# Reading a Nanobody Interface Through Its Swaps: A Nudix Hydrolase Domain

The target is a Nudix hydrolase domain-containing protein from Bacillales; the chain used may be one domain of it. Nudix enzymes typically hydrolyse nucleoside diphosphates linked to another group. The structures and the binding effects described here were all computed, and none was measured in a laboratory.

Target sequence: MKKHRIRPTALILRDRHVLLIEYEENGEQHYNLPGGGLKKGETLIEGLVRELREEANVQAEVGPIAFIYEFHPLHQSGDYSPDERPSLHIVFACTLPEEQVPELPLNPDPMQVGVRWVPLHELGSLVLYPNIADYILKFADNPTVLPLIEDKYLQSYERRS

The site combines strand residues (Leu13, Arg14, Glu61 to Pro64, Ala66, Ala93 to Thr95), a short helical stretch (Phe139 to Asp141) and loops (Asp15, Arg16, Ile65, Asn142 to Val145). Much of it is nonpolar, with charged residues around it.

The binder is a nanobody, numbered sequentially along the chain.

Starting nanobody: QVQLVESGGGLVQAGGSLRLSCAASGITIQFASMAWYRQDPGKQRALVARISFNGSTKYDDSVKGRFTISRDNAKNTVHLQMNSLKPEDTAVYYCNADLVFAGRDYWGQGTQVTVSS

Backbone model:
């Protein structure tokens, strides 16, 4: 099994909305927080800044770590292959200056169809990977560092129906 | 329920000192920008002092060198030490908590400071 991939990630909140990246695959929509894999030679902040430009065409002010999420394929709540690479998502709280307007970039990643401000009260009706809507709400209500989030304790989306 | 409760105001002679306190409940102030504002009758609230979550401070020019803002995240409080008070410092003082990373803020109900000549 390979070592964990490091994924700098942004939590950006404004007016009871969170900034999410929208994907569509085979007619099914899902959402992620902005972020992605750290490249060789990058610091966490350099990787986060690059991902925000690549996915949302913005430059954010990076703040403290809000939480860390761990995916481990042998200790998961879902049905990912045991051969999936484990990952650590290091989630930074960020702010956007008002002049920074999120938008779909000219060359988006495959399957990316949008960049959206999503109302917090609608998070429970979306497919968000990882399924961390409750933790986003906890931070939005009382910003502080949250405990480590492990995938094996998250609810799968099959329980939503 | 989020509350900010100011205390430490009152009547003091010119040249004296007061220490204002603001106790927060329902939130932790760790990631908040905390501030003291003043309000004169019929006017908008004006910034007196701010301390960001990382400890950086900003003061209105009229209070520099006389007032000191500080925070105690463990006790969830913020303070304004007011030295060398002048009659012009007479106002209602409000605590503000700006939860910058949540995009919302809160206000206290205010405490009166009166400086007699």
């Amino acid at each position: 099994m390979k070592k964990h991939r490091i994924r700098p990630t942004a939590l950006i909140l404004r007016d009871r909305h969170v900034l999410l990246i929208e994907y569509e695959e085979n007619g099914e929509q899902h959402y992620n927080l902005p972020g992605g894999g750290l490249k060789k030679g990058e610091t966490l902040i350099e990787g986060l800044v690059r991902e925000l430009r690549e996915e949302a065409n913005v430059q954010a002010e990076v703040g403290p770590i809000a939480f860390i999420y761990e995916f481990h394929p042998l200790h998961q709540s879902g049905d990912y292959s045991p051969d999936e690479r484990p990952s650590l998502h290091i989630v930074f709280a960020c702010t956007l200056p008002e002049e920074q307007v999120p938008e779909l970039p000219l060359n988006p990643d495959p399957m990316q169809v949008g960049v959206r401000w999503v109302p917090l009260h609608e998070l429970g009706s979306l497919v968000l990977y990882p399924n961390i809507a409750d933790y986003i709400l906890k931070f939005a209500d009382n910003p502080t560092v949250l405990p480590l989030i492990e995938d094996k304790y998250l609810q799968s989306y099959e329980r939503r129906s | 329920q989020v509350q900010l409760v100011e205390s430490g105001g009152g009547l003091v002679q010119a040249g004296g000192s007061l220490r204002l306190s603001c106790a927060a409940s329902g939130i932790t102030i760790q990631f908040a920008s905390m501030a003291w504002y003043r309000q004169d009758p019929g006017k908008q609230r004006a910034l007196v002092a701010r301390i960001s979550f990382n400890g950086s401070t900003k003061y209105d020019d009229s209070v520099k060198g006389r007032f000191t803002i500080s925070r105690d995240n463990a006790k969830n409080t913020v303070h304004l030490q007011m030295n060398s008070l002048k009659p012009e410092d007479t106002a209602v003082y409000y605590c503000n908590a700006d939860l910058v990373f949540a995009g919302r803020d809160y206000w206290g109900q205010g405490t009166q400071v009166t400086v007699s000549s």

In the starting model, Phe31 in CDR1 packed against the target's Pro64, Phe139, Pro143, Thr144 and Val145. In CDR3, Phe101 lay on Ala93, Cys94, Thr95 and Phe139, Ala102 met Pro143, and Arg104 sat near the like-charged Arg16. This nanobody was the first baseline.

## 1. Phe31, Phe53 and Arg104

This variant put arginine in place of Phe31, alanine in place of Phe53 and asparagine in place of Arg104. The trio was predicted to destabilize the complex severely, and the baseline stood. The model could not settle on a placement for the variant, so no new contacts can be read. A likely factor is the charge that arginine brought to the mostly nonpolar surroundings of Phe31, though the three swaps were not separated.

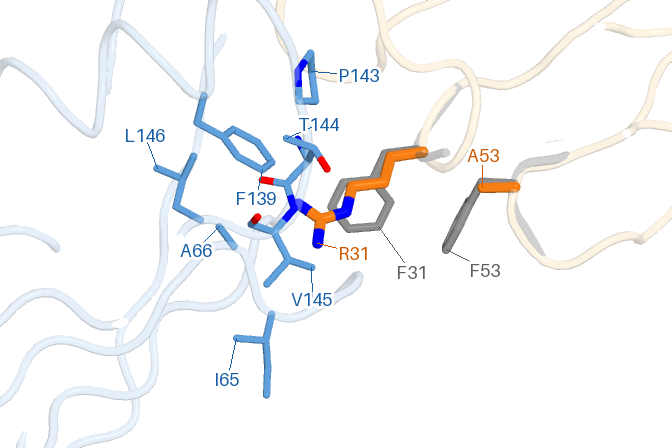
Arginine in place of Phe31 and alanine in place of Phe53, laid onto the earlier pose, with the old side chains gray, the new ones orange and target residues including Phe139, Pro143 and Val145 blue. The close-ups each come from a single predicted structure, whose polar contacts are dashed; the description keeps to bonds found in a majority of the models.

## 2. Gly26, Ile27 and Phe31

Here aspartate replaced Gly26, tyrosine replaced Ile27 and valine replaced Phe31, all in CDR1. The variant was far less likely to bind, by the model, and was set aside. Gly26 and Ile27 had only grazed the target's Asn142, whereas Phe31 had touched five residues. No reliable pose emerged. Valine's smaller, non-aromatic side chain probably could not fill the space of phenylalanine, but the other swaps may have contributed.

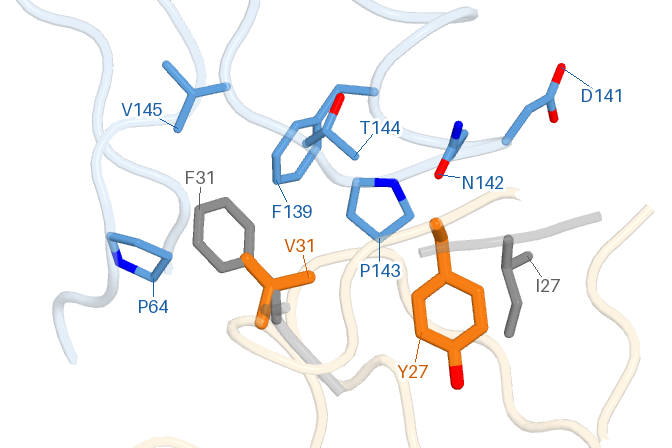
Valine in place of Phe31 and tyrosine in place of Ile27, near the target's Pro64, Phe139, Asn142 and Pro143.

## 3. Phe31, Leu99 and Gly103

The swaps were tyrosine in place of Phe31, valine in place of Leu99 and proline in place of Gly103. Together they were predicted to be very harmful, leaving the baseline unchanged. Leu99 had made slight contact with the target's Pro143, and Gly103 had no steady partner. The model gave no trustworthy arrangement for the variant, so the contacts cannot show which swap did the damage. Proline's rigidity in CDR3 is one possible cause.

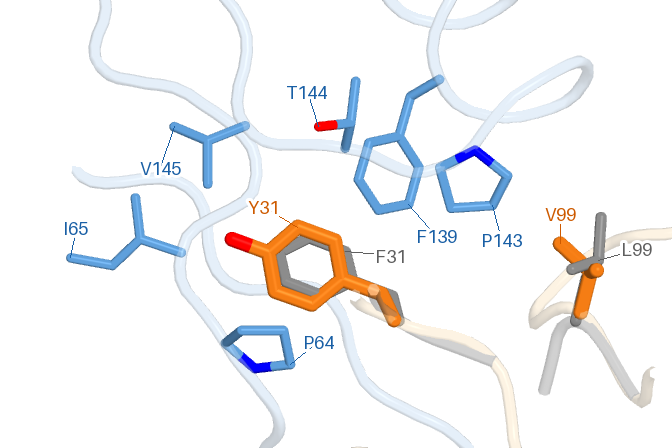
Tyrosine in place of Phe31 and valine in place of Leu99, laid onto the earlier pose, near the target's Pro64, Phe139 and Pro143.

## 4. Gly103

A single swap put aspartate in place of Gly103 in CDR3. It was predicted to stabilize the complex and became part of the baseline. Glycine had no steady contact; aspartate came close to the target's Asp15, another negative charge. That proximity should not help by itself, so the listed contacts do not explain the gain.

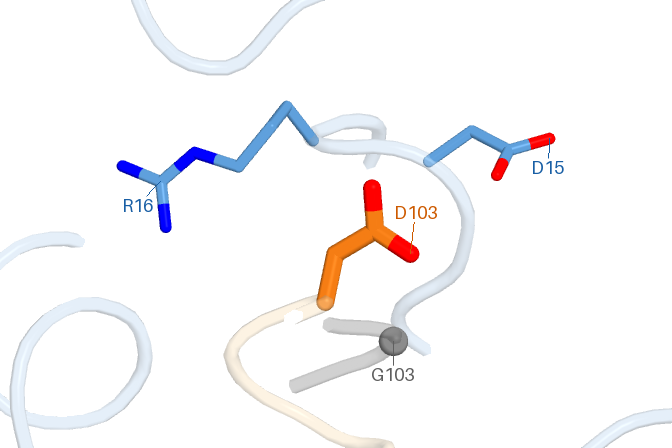
Aspartate in place of Gly103, near the target's Asp15 and Arg16.

## 5. Gln30 and Leu99

Leucine took the place of Gln30 in CDR1, and glutamine the place of Leu99 in CDR3. The pair was predicted to be helpful, and both swaps were carried forward. Residue 30 packed on the target's Pro64 before and after, while residue 99 still only skimmed Pro143. Nonpolar leucine may suit proline better than polar glutamine does, but the pair was not split, so neither swap can claim the gain.

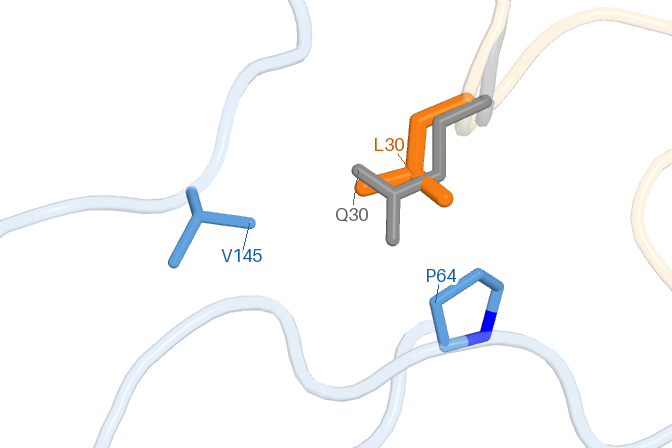
Leucine in place of Gln30, near the target's Pro64 and Val145.

## 6. Phe31

Leucine replaced Phe31, with nothing else altered. The swap was predicted to destabilize the complex strongly, so phenylalanine remained. In the current baseline Phe31 also reached the target's Ile65, Ala66 and Ala93; leucine kept Pro64, Phe139, Pro143 and Thr144 but lost those three and Val145. Leucine is nonpolar too, which suggests that phenylalanine's size and aromatic ring matter here, not just its greasiness.

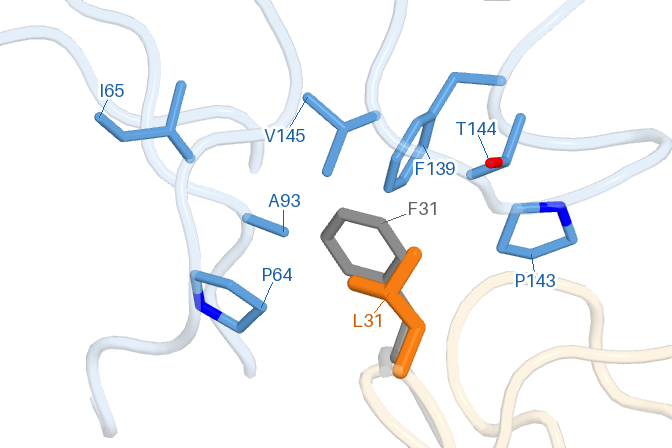
Leucine in place of Phe31, near the target's Pro64, Ile65, Ala93 and Phe139.

## 7. Phe31 and Val100

This variant carried isoleucine in place of both Phe31 and Val100. It was far less likely to bind, by the model, and the baseline held. Val100 had made only light contact with the target's Thr95, so Phe31 had more to lose. The variant's pose was too uncertain to interpret, but the result agrees with the idea that a branched aliphatic side chain is a poor substitute for the aromatic one.

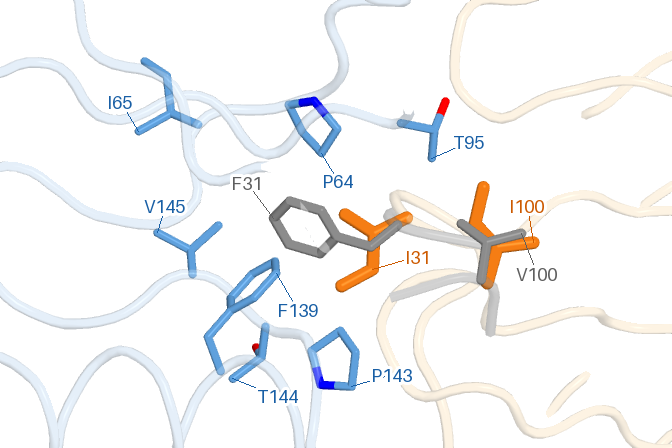
Isoleucine in place of Phe31 and of Val100, near the target's Pro64, Thr95, Phe139 and Pro143.

## 8. Phe101 and Arg104

Threonine replaced Phe101 and serine replaced Arg104, both in CDR3. The pair was predicted to be severely harmful and was dropped. Phe101 had packed on the target's Leu13, Ala93, Cys94, Thr95, Phe139 and Pro143; threonine made only weak contacts with Leu13, Ala140 and Pro143. The side chain of Arg104 had hydrogen-bonded to the backbone of Asp141, and serine found no steady partner. New contacts from Ser52 and Phe53 did not compensate. Lost nonpolar surface is a plausible cause, alongside the lost hydrogen bond.

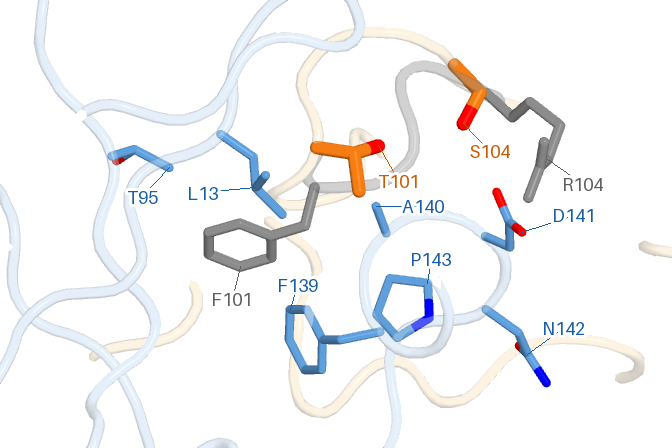
Threonine in place of Phe101 and serine in place of Arg104, near the target's Leu13, Thr95, Phe139 and Asp141.

## 9. Asn54 and Gln99

Glycine stood in place of Asn54 in CDR2, and asparagine in place of Gln99. The model expected much weaker binding, and neither swap was kept. The contacts do not account for this: residue 54 still brushed the target's Glu61 and Val62, asparagine 99 packed more firmly on Pro143, and Ser52 gained a hydrogen bond to Glu61.

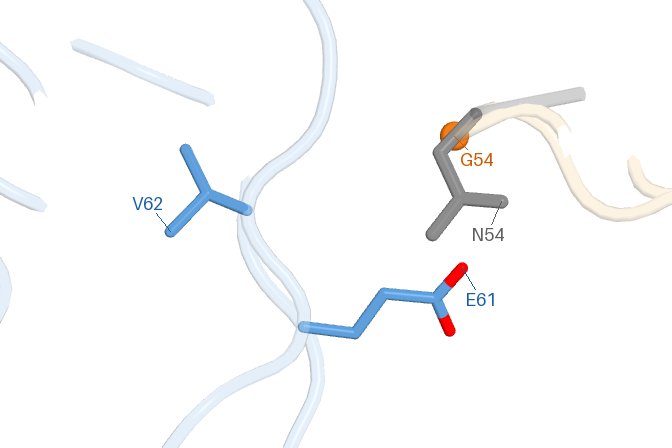
Glycine in place of Asn54, near the target's Glu61 and Val62.

## 10. Val100

Tyrosine was placed alone at position 100, in place of Val100. It was predicted to be harmful, and valine stayed. The larger side chain packed on the target's Thr95, which valine had only grazed. More contact did not mean better predicted binding; tyrosine's bulk may have carried a cost that the contact list does not show.

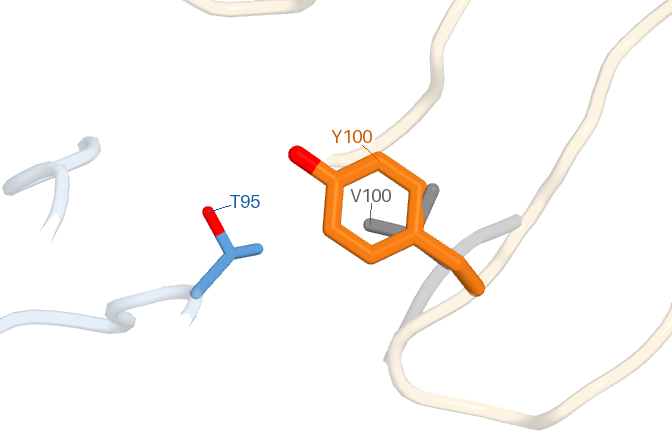
Tyrosine in place of Val100, near the target's Thr95.

## 11. Gly26, Thr28 and Ala102

Asparagine replaced Gly26, aspartate replaced Thr28 and valine replaced Ala102. The trio was predicted to stabilize the complex, and all three swaps joined the baseline. Asn26 lightly touched the target's Asn142. Asp28 kept the packing on Thr144 and added a hydrogen bond to it, while Val102 packed on Ala140 as well as Pro143. Phe101 moved off Leu13 and Phe139 toward Gly63 and Pro64. Valine's larger nonpolar surface may have helped, but credit cannot be divided among the three.

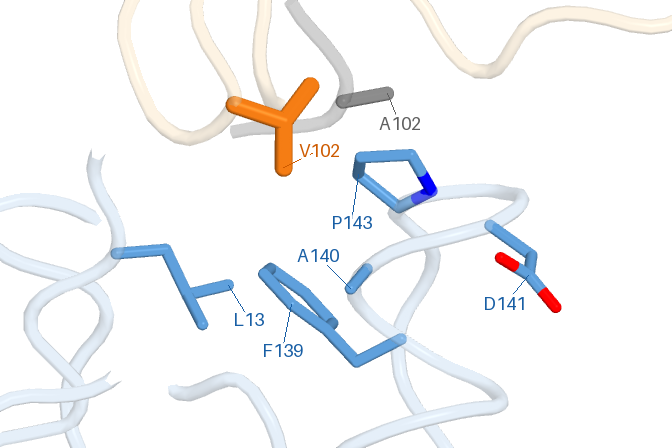
Valine in place of Ala102, near the target's Phe139, Ala140 and Pro143.

## 12. Asp28, Leu30 and Asn54

The swaps were glutamine in place of Asp28, asparagine in place of Leu30 and arginine in place of Asn54. This variant was predicted to be very harmful, and the baseline was retained. Glutamine's side chain bonded to the backbone of Val145, and arginine's to the backbones of Val62 and Gly63. Yet residue 30 left Pro64, and Phe31 lost Ile65, Ala66 and Ala93. The new hydrogen bonds probably did not repay that lost nonpolar packing.

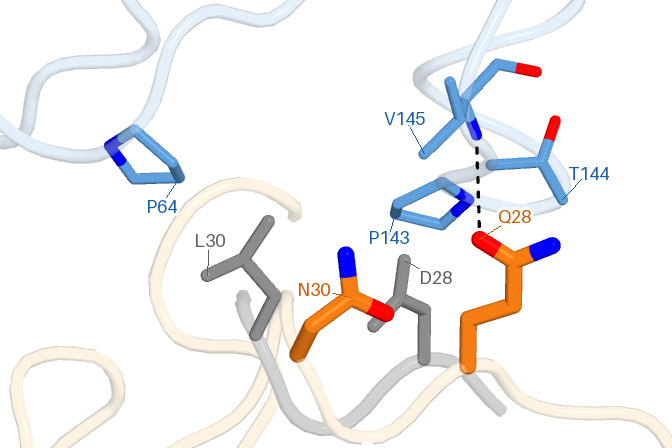
Glutamine in place of Asp28 and asparagine in place of Leu30, near the target's Pro64, Thr144 and Val145.

## 13. Ile27

Tyrosine replaced Ile27 on its own. The model predicted a large loss of binding, and isoleucine was kept. Both side chains only skimmed the target's Asn142. The backbone of Asn26 gained a hydrogen bond to Asn142, while Gln99 lost its packing on Pro143. These modest changes do not explain so large an effect.

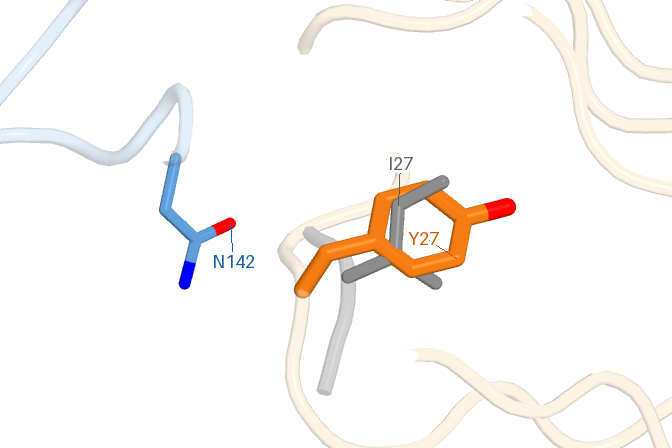
Tyrosine in place of Ile27, near the target's Asn142.

## 14. Asn26, Asp28 and Asp103

Glutamate replaced Asn26, leucine replaced Asp28 and tyrosine replaced Asp103. The variant was less likely to bind, by the model, and was not adopted. Leucine still packed on the target's Thr144 but lost the hydrogen bond there. At position 103, aspartate's side chain had come to bond with the backbone of Asp15; tyrosine bonded to and packed on Arg14 instead. Loss of the two aspartates' polar contacts may have outweighed the new ones.

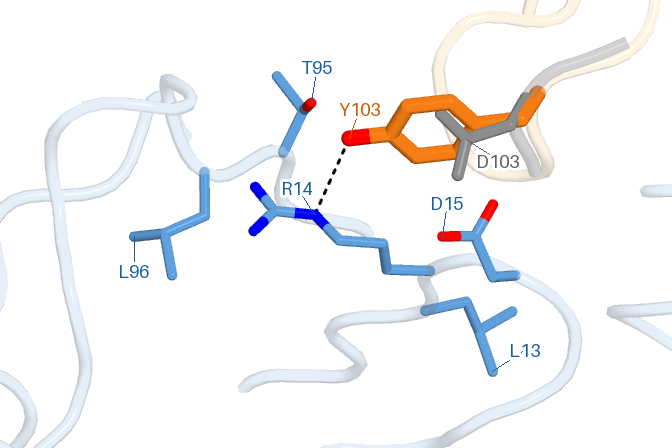
Tyrosine in place of Asp103, near the target's Arg14, Asp15 and Thr95.

## 15. Phe31, Phe53 and Asn54

Tyrosine took the place of Phe31, glutamate of Phe53 and serine of Asn54. Together they were predicted to destabilize the complex, and the baseline stood. Tyrosine's side chain bonded to the backbone of the target's Ile65 but no longer packed on Ile65, Ala66, Ala93 or Val145. Phe53 had packed on Glu61 and Gly63; glutamate only touched Pro64. Putting a negative charge near Glu61 was probably unfavorable.

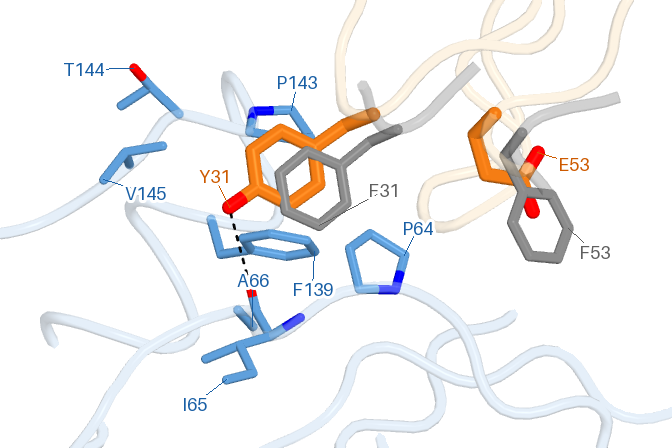
Tyrosine in place of Phe31 and glutamate in place of Phe53, near the target's Pro64, Ile65, Ala66 and Phe139.

## 16. Asp28, Val100 and Asp103

Threonine replaced both Asp28 and Val100, and glutamate replaced Asp103. The combination was predicted to be harmful and went no further. Threonine 28 lost the hydrogen bond to the target's Thr144 and touched it only lightly, although threonine 100 packed on Thr95. Glutamate's side chain kept the bond to the backbone of Asp15 and packed on Arg14, but its charge also lay close to that of Asp15. That repulsion may have contributed.

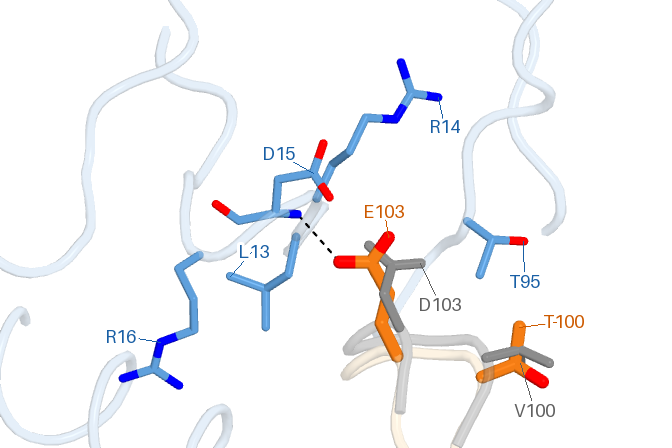
Glutamate in place of Asp103 and threonine in place of Val100, near the target's Arg14, Asp15 and Thr95.

## 17. Phe53 and Phe101

Tyrosine was placed at position 53 and tryptophan at position 101, each in place of phenylalanine. The pair was less likely to bind, by the model, and both phenylalanines stayed. Tryptophan kept every packing partner of Phe101, while tyrosine exchanged Glu61 for Pro64. Elsewhere, Asp28 lost its hydrogen bond to Thr144 and Leu30 its packing on Pro64. Tryptophan's extra bulk may have disturbed these neighbors, but the paired swaps leave that open.

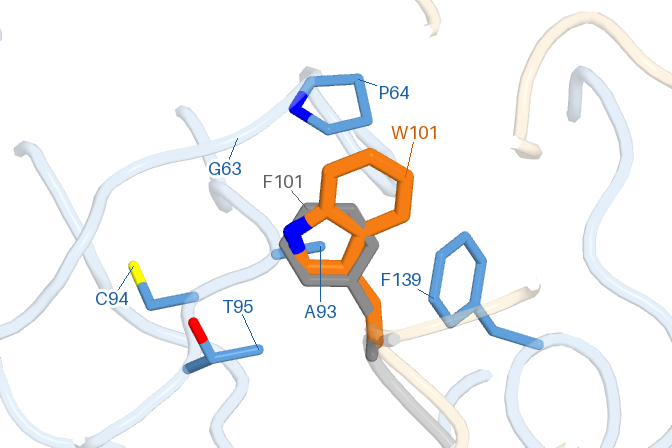
Tryptophan in place of Phe101, near the target's Gly63, Pro64, Cys94 and Phe139.

## 18. Asn26, Asp28 and Val100

Lysine replaced Asn26, arginine replaced Asp28 and proline replaced Val100. The trio was predicted to be severely harmful, so the baseline was unchanged. The backbone of Lys26 bonded to the target's Asn142, and proline packed on Thr95. Arginine still packed on Thr144 but made no hydrogen bond to it, a loss that may have mattered.

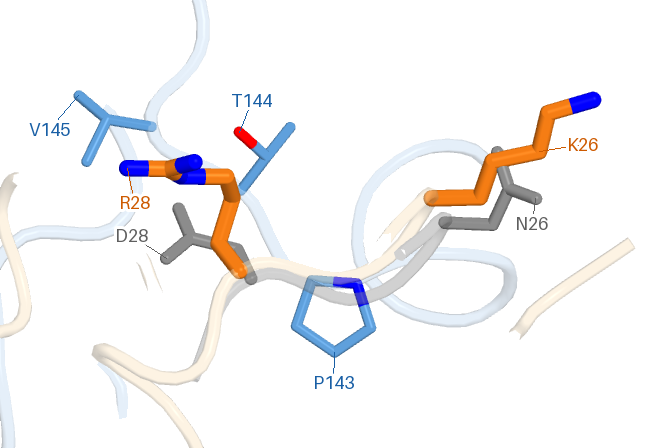
Arginine in place of Asp28 and lysine in place of Asn26, near the target's Pro143, Thr144 and Val145.

## The best design

The overall best was the baseline set by the eleventh variant. It carried asparagine 26, aspartate 28, leucine 30, glutamine 99, valine 102 and aspartate 103, and was predicted to bind far better than the starting nanobody.

Best nanobody: QVQLVESGGGLVQAGGSLRLSCAASNIDILFASMAWYRQDPGKQRALVARISFNGSTKYDDSVKGRFTISRDNAKNTVHLQMNSLKPEDTAVYYCNADQVFVDRDYWGQGTQVTVSS

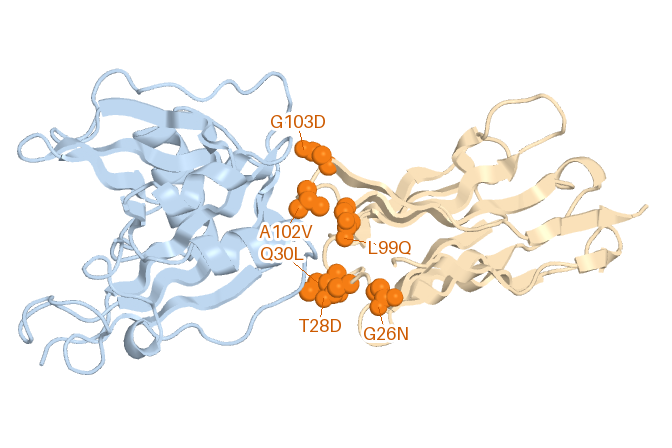
The whole final complex, with the target pale blue, the binder pale orange and the side chains that differ from the start shown as orange spheres.

## What this target wants from a binder

The predictions favor an aromatic, nonpolar anchor at position 31, set among the target's Pro64, Phe139 and Pro143. Phenylalanine outranked every replacement, and leucine failed alone; the evidence against tyrosine is less direct because it always came with other swaps. Phenylalanine also looks best at 101, against the strand residues, and at 53, near Glu61 and Gly63, though neither position was tested alone.

Around these anchors, the predictions favor leucine at 30 against Pro64 and valine at 102 against Ala140 and Pro143. Aspartate suits 103, where its swap for glycine helped alone, and probably 28, beside Thr144. Arginine at 104 is worth keeping for its side-chain bonds to the backbones of Ala140 and Asp141, despite nearby Arg16.

What to avoid is shrinking or charging the aromatic anchors, and putting tyrosine at 27 or 100, where it was harmful by itself. Extra contacts or hydrogen bonds at the edge did not reliably make up for disturbing the nonpolar core.